The target is a pyridoxamine 5'-phosphate oxidase family protein from a Gammaproteobacteria bacterium.

Target sequence: MTSIVEALDQYGNRPYLLTVGEDGPHTSHTRVALAGGGLTCPLSKSAAGNVRARPAVSFLWPAIEPGGYAIIMNGTVRHVDDGGDEPVASIDLSKAVFHRPGAPQPGHGGSCTSDCLPIQLYEVV

Starting nanobody binder, numbered sequentially: DVQLVESGGGSVQAGGSLRLSCAASGKTDSLFLVGWFRQAPGKEREGVAAGIVSNGNTYYADSVKGRFTVSLDNAENTVYLQMNSLKPEDTALYYCAAADHPETFTISHDTMEYWGQGTQVTVSS

Modelled complex:
């Protein structure tokens, strides 16, 4: 099972951030860093407003090559630091997976299933 | 502050089963992570199993995978450890532990903030 550190080393630090606003979802390209058992990332004005009201977030790394896996991570904003040039969120992660469309299945709605491989968020030692 | 109280320890022959319980009280609504640790005589305290409070995702040390199951009952503020196929090597003082936030992607005794007093598990051959 791939660890989160290995996954980010492979896919880099520039995912899309998805937040939920009153008027619907907001998607932006961002940069992340591993810190404190989660992620930190700077927030746009829209994303900062969204996460203060609705702290659930998702991150998407697109597949590197056609037919490859994307990475999806879900988490919750624990804190927003306003002390610098732009707000910075600290995110506690709850789920991380490699994701791609699966082969279509007969008789299943919409003819596609996803192929999900878990990313190991935590190691118990 | 959070208080953790373990119960369910005892003596059992190899191949047997025990179920540990951990009752949590106090300001438990902020907990992110709960889990079980153990310490055998002359050894360092080691992680056994852990769960993410928000979604119930679980993680296990390699030595207990397939034999132990952690589960969370958020309605009762209780964490369980079902221990099956017990071995003499599982003999230890078992502790419940919890944290408000992850510090790293490694769950170890260093990352937990709240501790119970421990309950003894003894497995005879």
């Amino acid at each position: 099972m791939t660890s989160i550190v290995e996954a980010l080393d492979q896919y880099g630090n520039r995912p899309y951030l998805l937040t939920v606003g009153e008027d619907g979802p907001h998607t932006s390209h961002t940069r992340v860093a591993l810190a404190g058992g989660g992620l930190t990332c700077p927030l746009s004005k829209s994303a900062a407003g969204n996460v203060r009201a609705r702290p659930a977030v998702s991150f998407l790394w697109p597949a590197i090559e056609p037919g490859g896996y994307a990475i999806i991570m879900n988490g919750t904003v624990r804190h927003v630091d306003d002390g610098g040039d732009e707000p910075v969120a600290s995110i506690d992660l709850s789920k991380a997976v490699f994701h791609r469309p699966g082969a279509p299945q007969p008789g299943h709605g919409g003819s596609c299933t996803s192929d999900c491989l878990p990313i190991q968020l935590y190691e118990v030692v | 502050d959070v208080q953790l109280v373990e119960s369910g320890g005892g003596s059992v022959q190899a191949g047997g089963s025990l179920r540990l319980s951990c009752a949590a009280s106090g300001k438990t609504d902020s907990l992110f992570l709960v889990g079980w640790f153990r310490q055998a005589p002359g050894k360092e305290r080691e992680g056994v199993a852990a769960g993410i409070v928000s979604n119930g995702n679980t993680y296990y040390a390699d030595s207990v995978k397939g034999r132990f199951t952690v589960s969370l009952d958020n309605a009762e503020n209780t964490v369980y450890l079902q221990m099956n196929s017990l071995k003499p090597e599982d003999t230890a003082l078992y502790y419940c532990a919890a944290a408000d936030h992850p510090e790293t992607f490694t769950i170890s005794h260093d990352t937990m903030e709240y501790w119970g007093q421990g309950t003894q598990v003894t497995v005879s051959s």

Every structure and outcome here is a computed prediction of the interface, and none is a laboratory measurement.

## Mutant 1

Against the target, the Ala50→Leu + His101→Asn + Phe105→Arg mutant is predicted to perform better than its parent, the starting design. In CDR2, Leu50 packs against target Val124, which alanine only grazed. In CDR3, Asn101 gives up histidine's hydrogen bond to target Asp92. Arg105 trades phenylalanine's contacts around target Ile4 and Leu34 for Val5 and Gly36, keeping Tyr122 and the backbone bond to Glu123. Binder Thr106 gains a hydrogen bond to that glutamate. No substitution can be credited alone, and all three carry forward as the new parent.

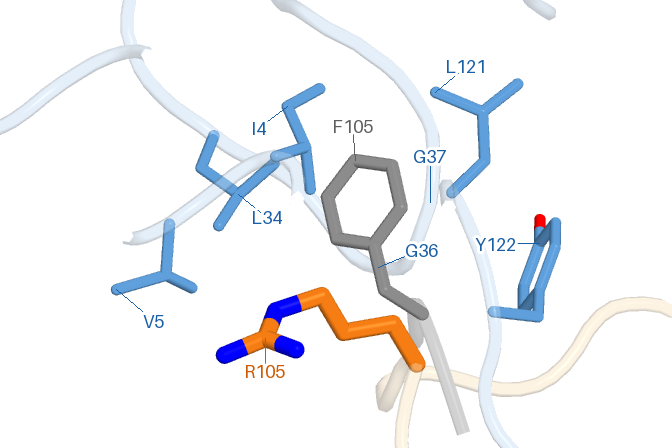
Phe105→Arg near target Ile4, Val5, Leu34 and Tyr122, with the old side chain gray, the new one orange and target residues blue. Only one of the repeated predictions is pictured each time, with dashes for its possible hydrogen bonds; the description keeps to bonds found in a majority of the models.

## Mutant 2

Computed against the parent, Asn55→Arg + Tyr59→Phe + Thr104→Ser comes out strongly negative for binding. The mutant cannot be placed reliably, so its contacts are unknown. In the parent, binder Asn55 bonds to the backbone of target Leu93, and binder Tyr59 lies against target Gln120, Leu121 and Tyr122. Arginine's length or the missing tyrosine hydroxyl could be responsible. The parent stays.

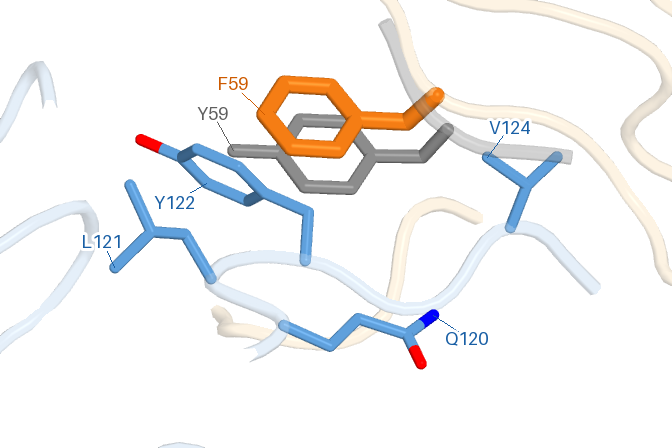
Tyr59→Phe beside target Gln120, Leu121, Tyr122 and Val124.

## Mutant 3

If Leu50→Ala + Asn101→Pro + Arg105→Phe is introduced, binding is expected to weaken greatly. Phe105 again nestles against target Ile4 and Leu34, but Ala50 scarcely reaches target Val124, and binder Thr106 loses its hold on target Glu123. Pro101 only brushes target Gly36 and may constrain CDR3. Wider packing at one position evidently need not improve the whole interface, and the mutant is dropped.

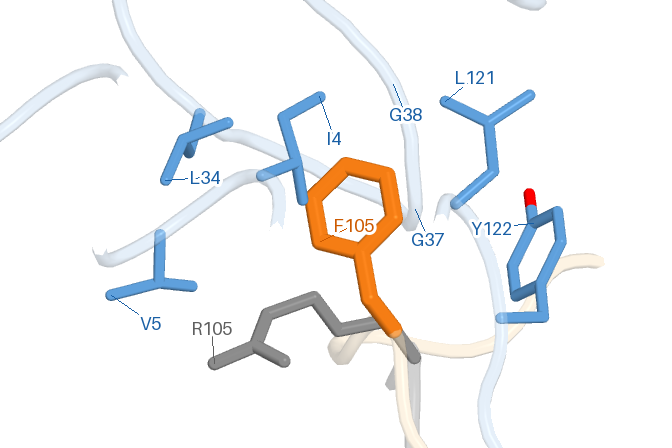
Arg105→Phe among target Ile4, Leu34, Gly37 and Tyr122.

## Mutant 4

Under Tyr59→Asp + Arg105→Leu + Ser108→Val, predicted binding is far worse, and no dependable pose emerges. The binder loses both the ring and the arginine that lay against target Tyr122, while its Ser108 was only peripheral. Aspartate also brings negative charge toward an acidic stretch of the target, a plausible further cost. The parent is kept.

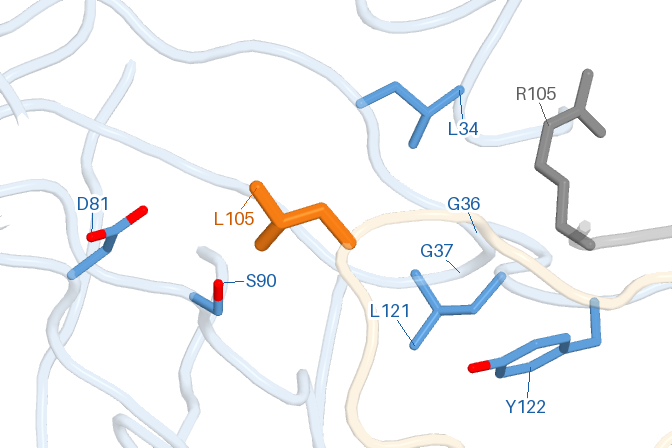
Arg105→Leu overlaid on the parent's pose, near target Leu34, Gly36 and Tyr122.

## Mutant 5

Leu50→Ala + Arg105→Phe + Thr106→Lys, compared with the parent, produces looser predicted binding. Phe105 regains its hydrophobic neighbors, but Ala50 has no lasting contact with the target. Lysine might seem a natural partner for target Glu123, yet Lys106 hardly meets it, whereas threonine hydrogen-bonded to it and also packed against target Val125. A new bond from binder Asn101 to target Arg78 does not rescue the mutant, which is set aside.

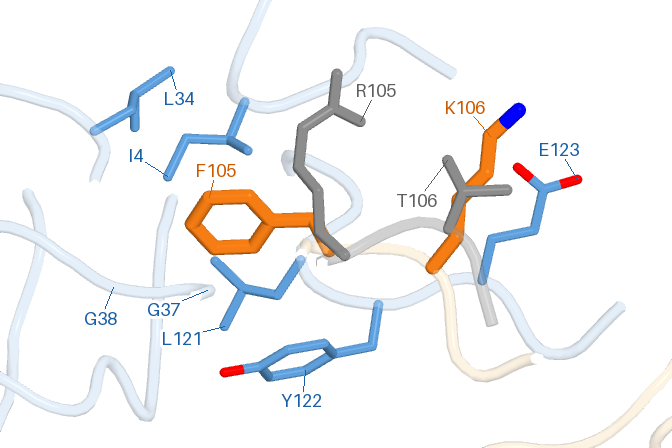
Arg105→Phe + Thr106→Lys with target Ile4, Leu34, Tyr122 and Glu123.

## Mutant 6

The Phe32→Tyr + Leu50→Ile + Asn55→Thr mutant is predicted to outperform the parent. In CDR1, Phe32 simply rested against target Tyr122, whereas Tyr32, with its added hydroxyl, hydrogen-bonds to both that residue and target Asp92. Binder Ser54 now bonds to Asp92 too. Ile50 maintains the packing on target Val124, and Thr55 stays against target Ser94 while giving up the bond to the Leu93 backbone. The polar network is a likely source of the gain, though untested alone. This mutant becomes the parent.

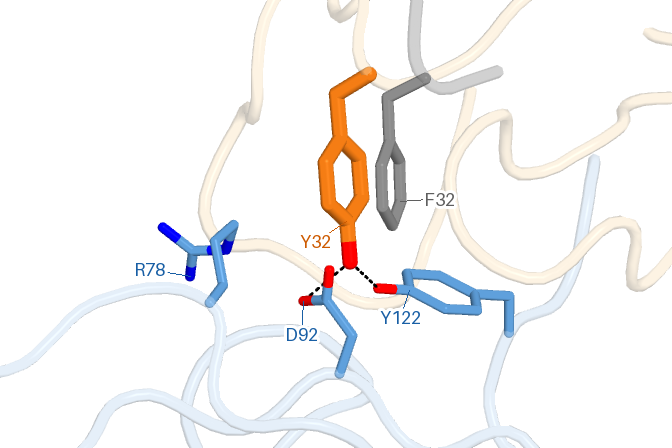
Phe32→Tyr beside target Arg78, Asp92 and Tyr122.

## Mutant 7

For Ile50→Thr + Ile107→Val + Ser108→Glu, the computed outcome relative to the parent is sharply negative, with no trustworthy binding mode. The parent's Ile50 covers target Val124, and its Ile107 leans on target Tyr122 while pairing backbones with Glu123 and Val125. Shrinking both probably thins this hydrophobic layer, and Glu108 adds charge near the target's acidic end. None is retained.

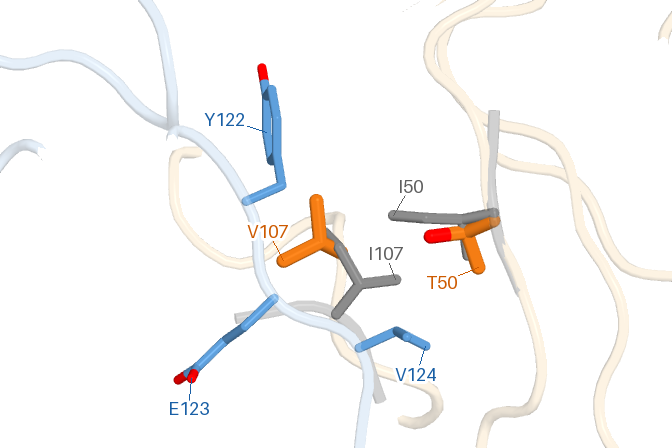
Ile107→Val + Ile50→Thr overlaid on the parent's pose, with target Tyr122, Glu123 and Val124.

## Mutant 8

If the binder receives Ile52→Lys + Arg105→Tyr + Ser108→Thr, binding is predicted to fall steeply. Lys52 forms a salt bridge with target Asp92 and bonds to the Leu93 backbone, but abandons isoleucine's packing on target Tyr122. Tyr105 touches target Val5 and lacks the bond that arginine makes in this parent to the target's Leu121 backbone. Thr108 remains marginal. An attractive salt bridge apparently cannot offset the losses, so the parent stands.

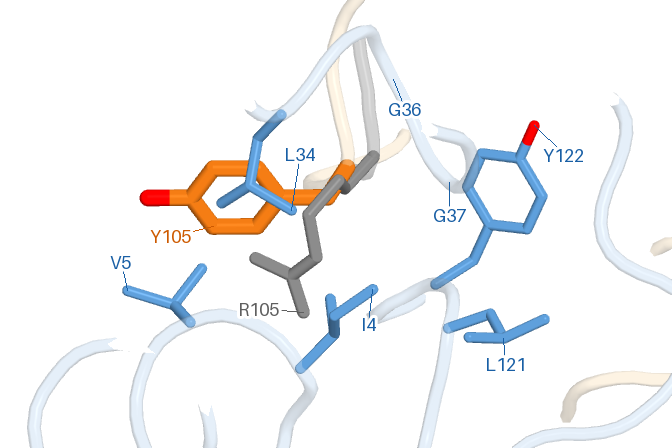
Arg105→Tyr near target Ile4, Val5, Leu121 and Tyr122.

## Mutant 9

With Asn57→Lys + Glu103→Tyr + Thr106→Ser, modelled binding is much worse. Lys57 rests on target Ser94 without asparagine's bond to its backbone. Ser106 still bonds to target Glu123 but, lacking threonine's methyl group, no longer packs against Val125. Tyr103 stays at the fringe, and binder Tyr32 loses its bond to target Asp92. These small losses may add up, and the parent remains.

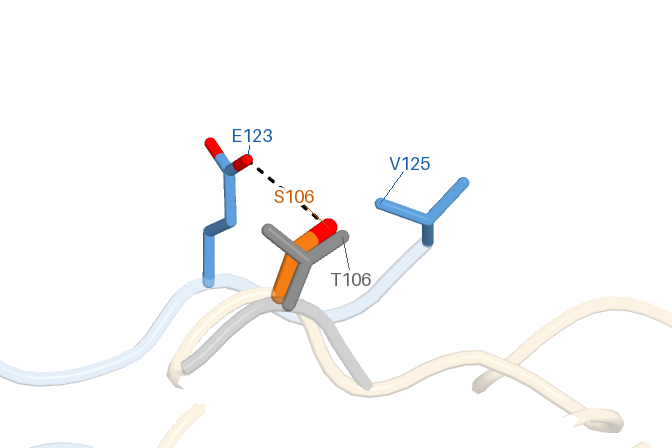
Thr106→Ser beside target Glu123 and Val125.

## Mutant 10

Ile50→Tyr + Tyr59→His + Ser108→His gives far looser predicted binding than the parent, and the complex has no well-defined arrangement. Tyrosine may be too bulky where binder Ile50 met target Val124, while His59 offers target Tyr122 a smaller, more polar ring. Without a pose these remain guesses. The mutant is discarded.

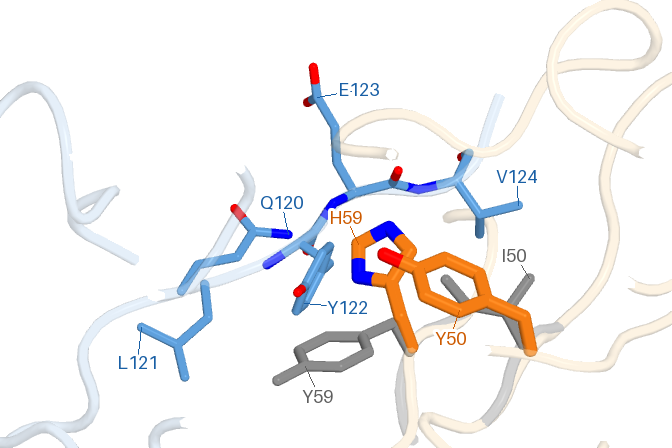
Tyr59→His + Ile50→Tyr overlaid on the parent's pose, near target Leu121, Tyr122 and Val124.

## Mutant 11

Against the target, the Glu103→Gln + Arg105→Leu + Ile107→Arg mutant is expected to perform far below the parent. Its placement is uncertain. Binder Glu103 made little contact, but Leu105 cannot supply arginine's side-chain hydrogen bonding, and Arg107 puts a charge where isoleucine packed against target Tyr122. Either change could unsettle the CDR3 backbone pairing. The parent is unchanged.

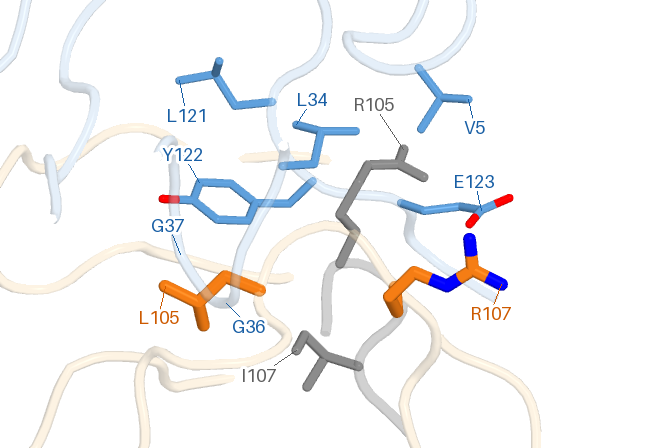
Arg105→Leu + Ile107→Arg with target Gly36, Leu121, Tyr122 and Glu123.

## Mutant 12

Set against the parent, Tyr32→Phe + Ser54→Gly + Ile107→Leu is computed to be strongly unfavorable. Phe32 and Gly54 lack the hydroxyls that bonded to target Asp92. Leu107 preserves isoleucine's contacts, although binder Arg105 loses its bond to target Leu121 and binder Thr106 lets go of target Glu123. The result fits a role for the Asp92 network without isolating it. Nothing carries forward.

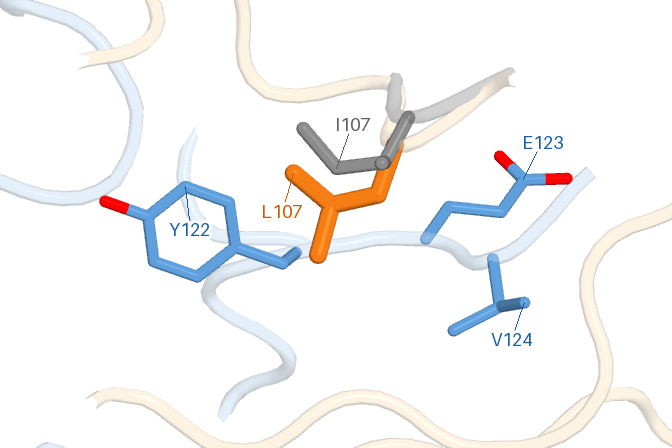
Ile107→Leu beside target Tyr122, Glu123 and Val124.

## Mutant 13

If Ser54→Asp + Tyr59→Glu + Arg105→Lys is introduced, predicted binding weakens drastically, leaving no credible pose. Asp54 would probably repel target Asp92, to which serine bonded, and Glu59 removes a ring from target Tyr122. Lys105 conserves arginine's charge, but its own effect cannot be read in this company. The parent is retained.

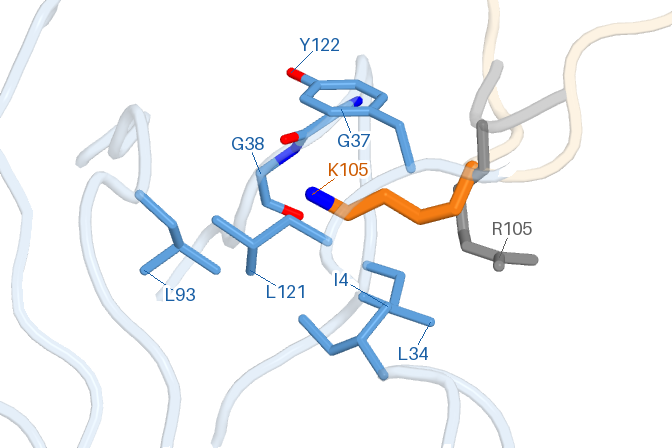
Arg105→Lys near target Ile4, Leu34, Leu121 and Tyr122.

## Mutant 14

Under Ile50→Ala + Glu103→Gln + Arg105→Phe, binding is expected to be far worse. Gln103 stays peripheral, Ala50 only skims target Val124, and Phe105 returns to target Ile4 and Leu34. The bonds from binder Tyr32 to target Asp92 and binder Thr106 to target Glu123 disappear. As before, Phe105 arrives together with Ala50, so their effects cannot be separated. The mutant is dropped.

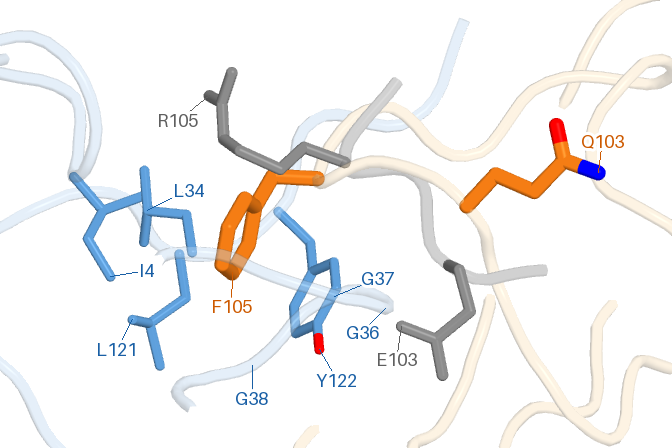
Arg105→Phe + Glu103→Gln among target Ile4, Leu34, Gly36 and Tyr122.

## Mutant 15

Ile50→Leu + Ile52→Thr + Thr55→Ser, compared with the parent, produces much looser modelled binding. Leu50 and Ser55 keep their respective contacts with target Val124 and Ser94. The smaller Thr52, however, makes only glancing contact with target Tyr122, and binder Ser54 loses its bond to target Asp92. As with Lys52, lost hydrophobic packing is a plausible cause. The parent stays.

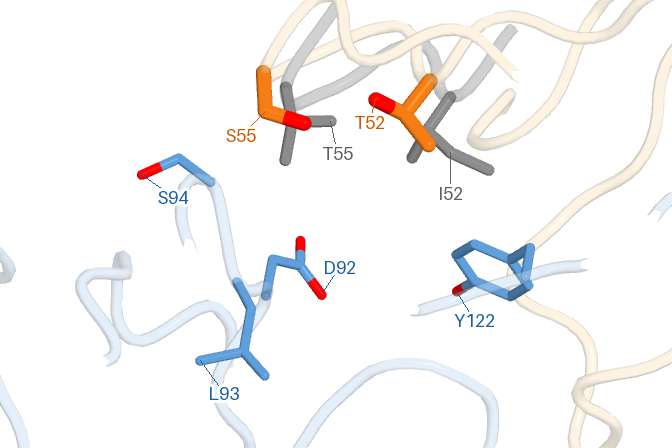
Thr55→Ser + Ile52→Thr with target Asp92, Leu93, Ser94 and Tyr122.

## Mutant 16

The Asn57→Asp + Thr104→Val + Thr106→Tyr mutant is predicted to perform much worse than the parent. Asp57 lacks asparagine's hydrogen-bond donor and loses touch with target Ser94. Tyr106 lies against target Glu123 without threonine's hydrogen bond or Val125 contact, while Val104 remains marginal. Binder Tyr32 and Ser54 also lose their bonds to target Asp92, suggesting a wider disturbance. The mutant is not kept.

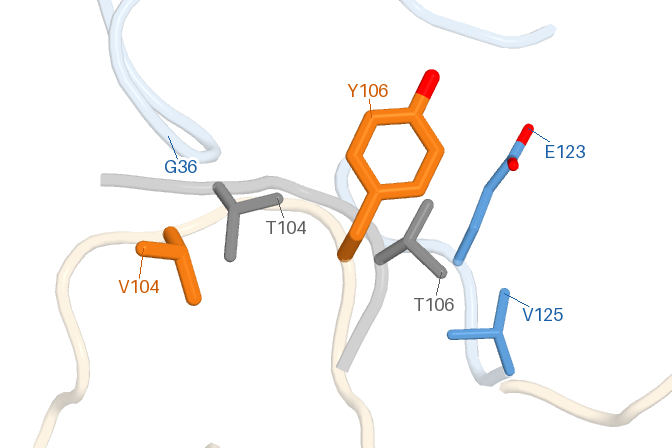
Thr106→Tyr + Thr104→Val near target Gly36, Glu123 and Val125.

## Mutant 17

Computed against the parent, Tyr32→Leu + Thr55→Leu + Asn57→His is heavily negative for binding. Leu32 has no hydroxyl and hardly reaches target Asp92 or Tyr122. Leu55 still packs against target Ser94, but His57 forfeits the bond to its backbone, and binder Ser54 releases target Asp92. Packing alone seems a poor substitute on this polar strand, and the parent stands.

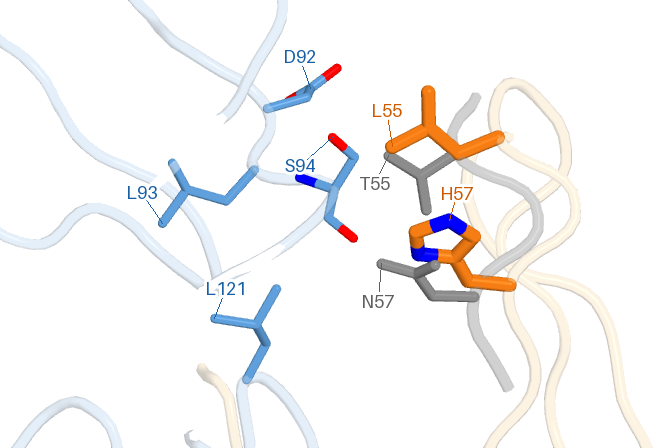
Thr55→Leu + Asn57→His beside target Asp92, Leu93 and Ser94.

## The final design

Mutant 6 is the best design overall, with a confidently modelled interface and far better predicted binding than the start. It carries Phe32→Tyr + Ala50→Ile + Asn55→Thr + His101→Asn + Phe105→Arg.

Final sequence: DVQLVESGGGSVQAGGSLRLSCAASGKTDSLYLVGWFRQAPGKEREGVAIGIVSTGNTYYADSVKGRFTVSLDNAENTVYLQMNSLKPEDTALYYCAAADNPETRTISHDTMEYWGQGTQVTVSS

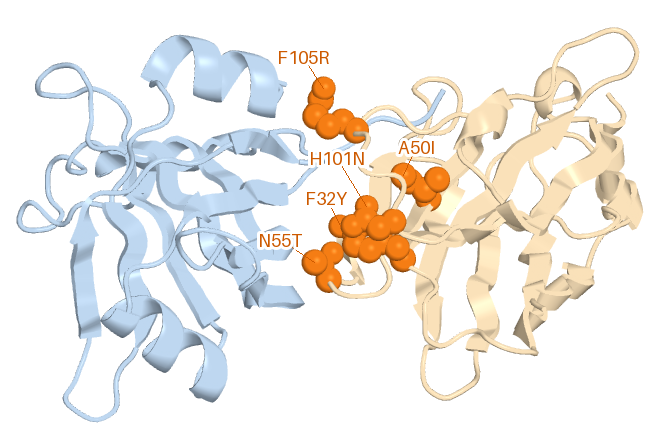
The whole final complex, with the target pale blue, the binder pale orange and side chains that differ from the start as orange spheres.

## What the target wants

Because substitutions always came in groups, these preferences are inferences. The predictions favor a binder that grips the target's Leu121 to Val125 segment, with backbone hydrogen bonds from binder positions 105 and 107 and framework Gly47. Around that pairing they favor hydrophobic cover: isoleucine or leucine at binder position 50 for target Val124, and binder Ile52, Tyr59 and Ile107 for target Tyr122. In CDR3, they favor Arg105 reaching the target's Leu121 backbone, and the compact Thr106 meeting target Glu123 and Val125.

On the target's Asp92 to Ser94 strand, the predictions favor neutral hydrogen-bonding side chains: binder Tyr32 and Ser54 for Asp92, and binder Asn57 for the Ser94 backbone, with Thr55 packed alongside.

They disfavor combinations that shrink the binder's hydrophobic side chains at 50, 52 or 107, remove its hydroxyls at 32 or 54, or add acidic residues at 54, 57 or 59. A new salt bridge or a more extensively packed ring is no predicted gain when established contacts are lost along with it.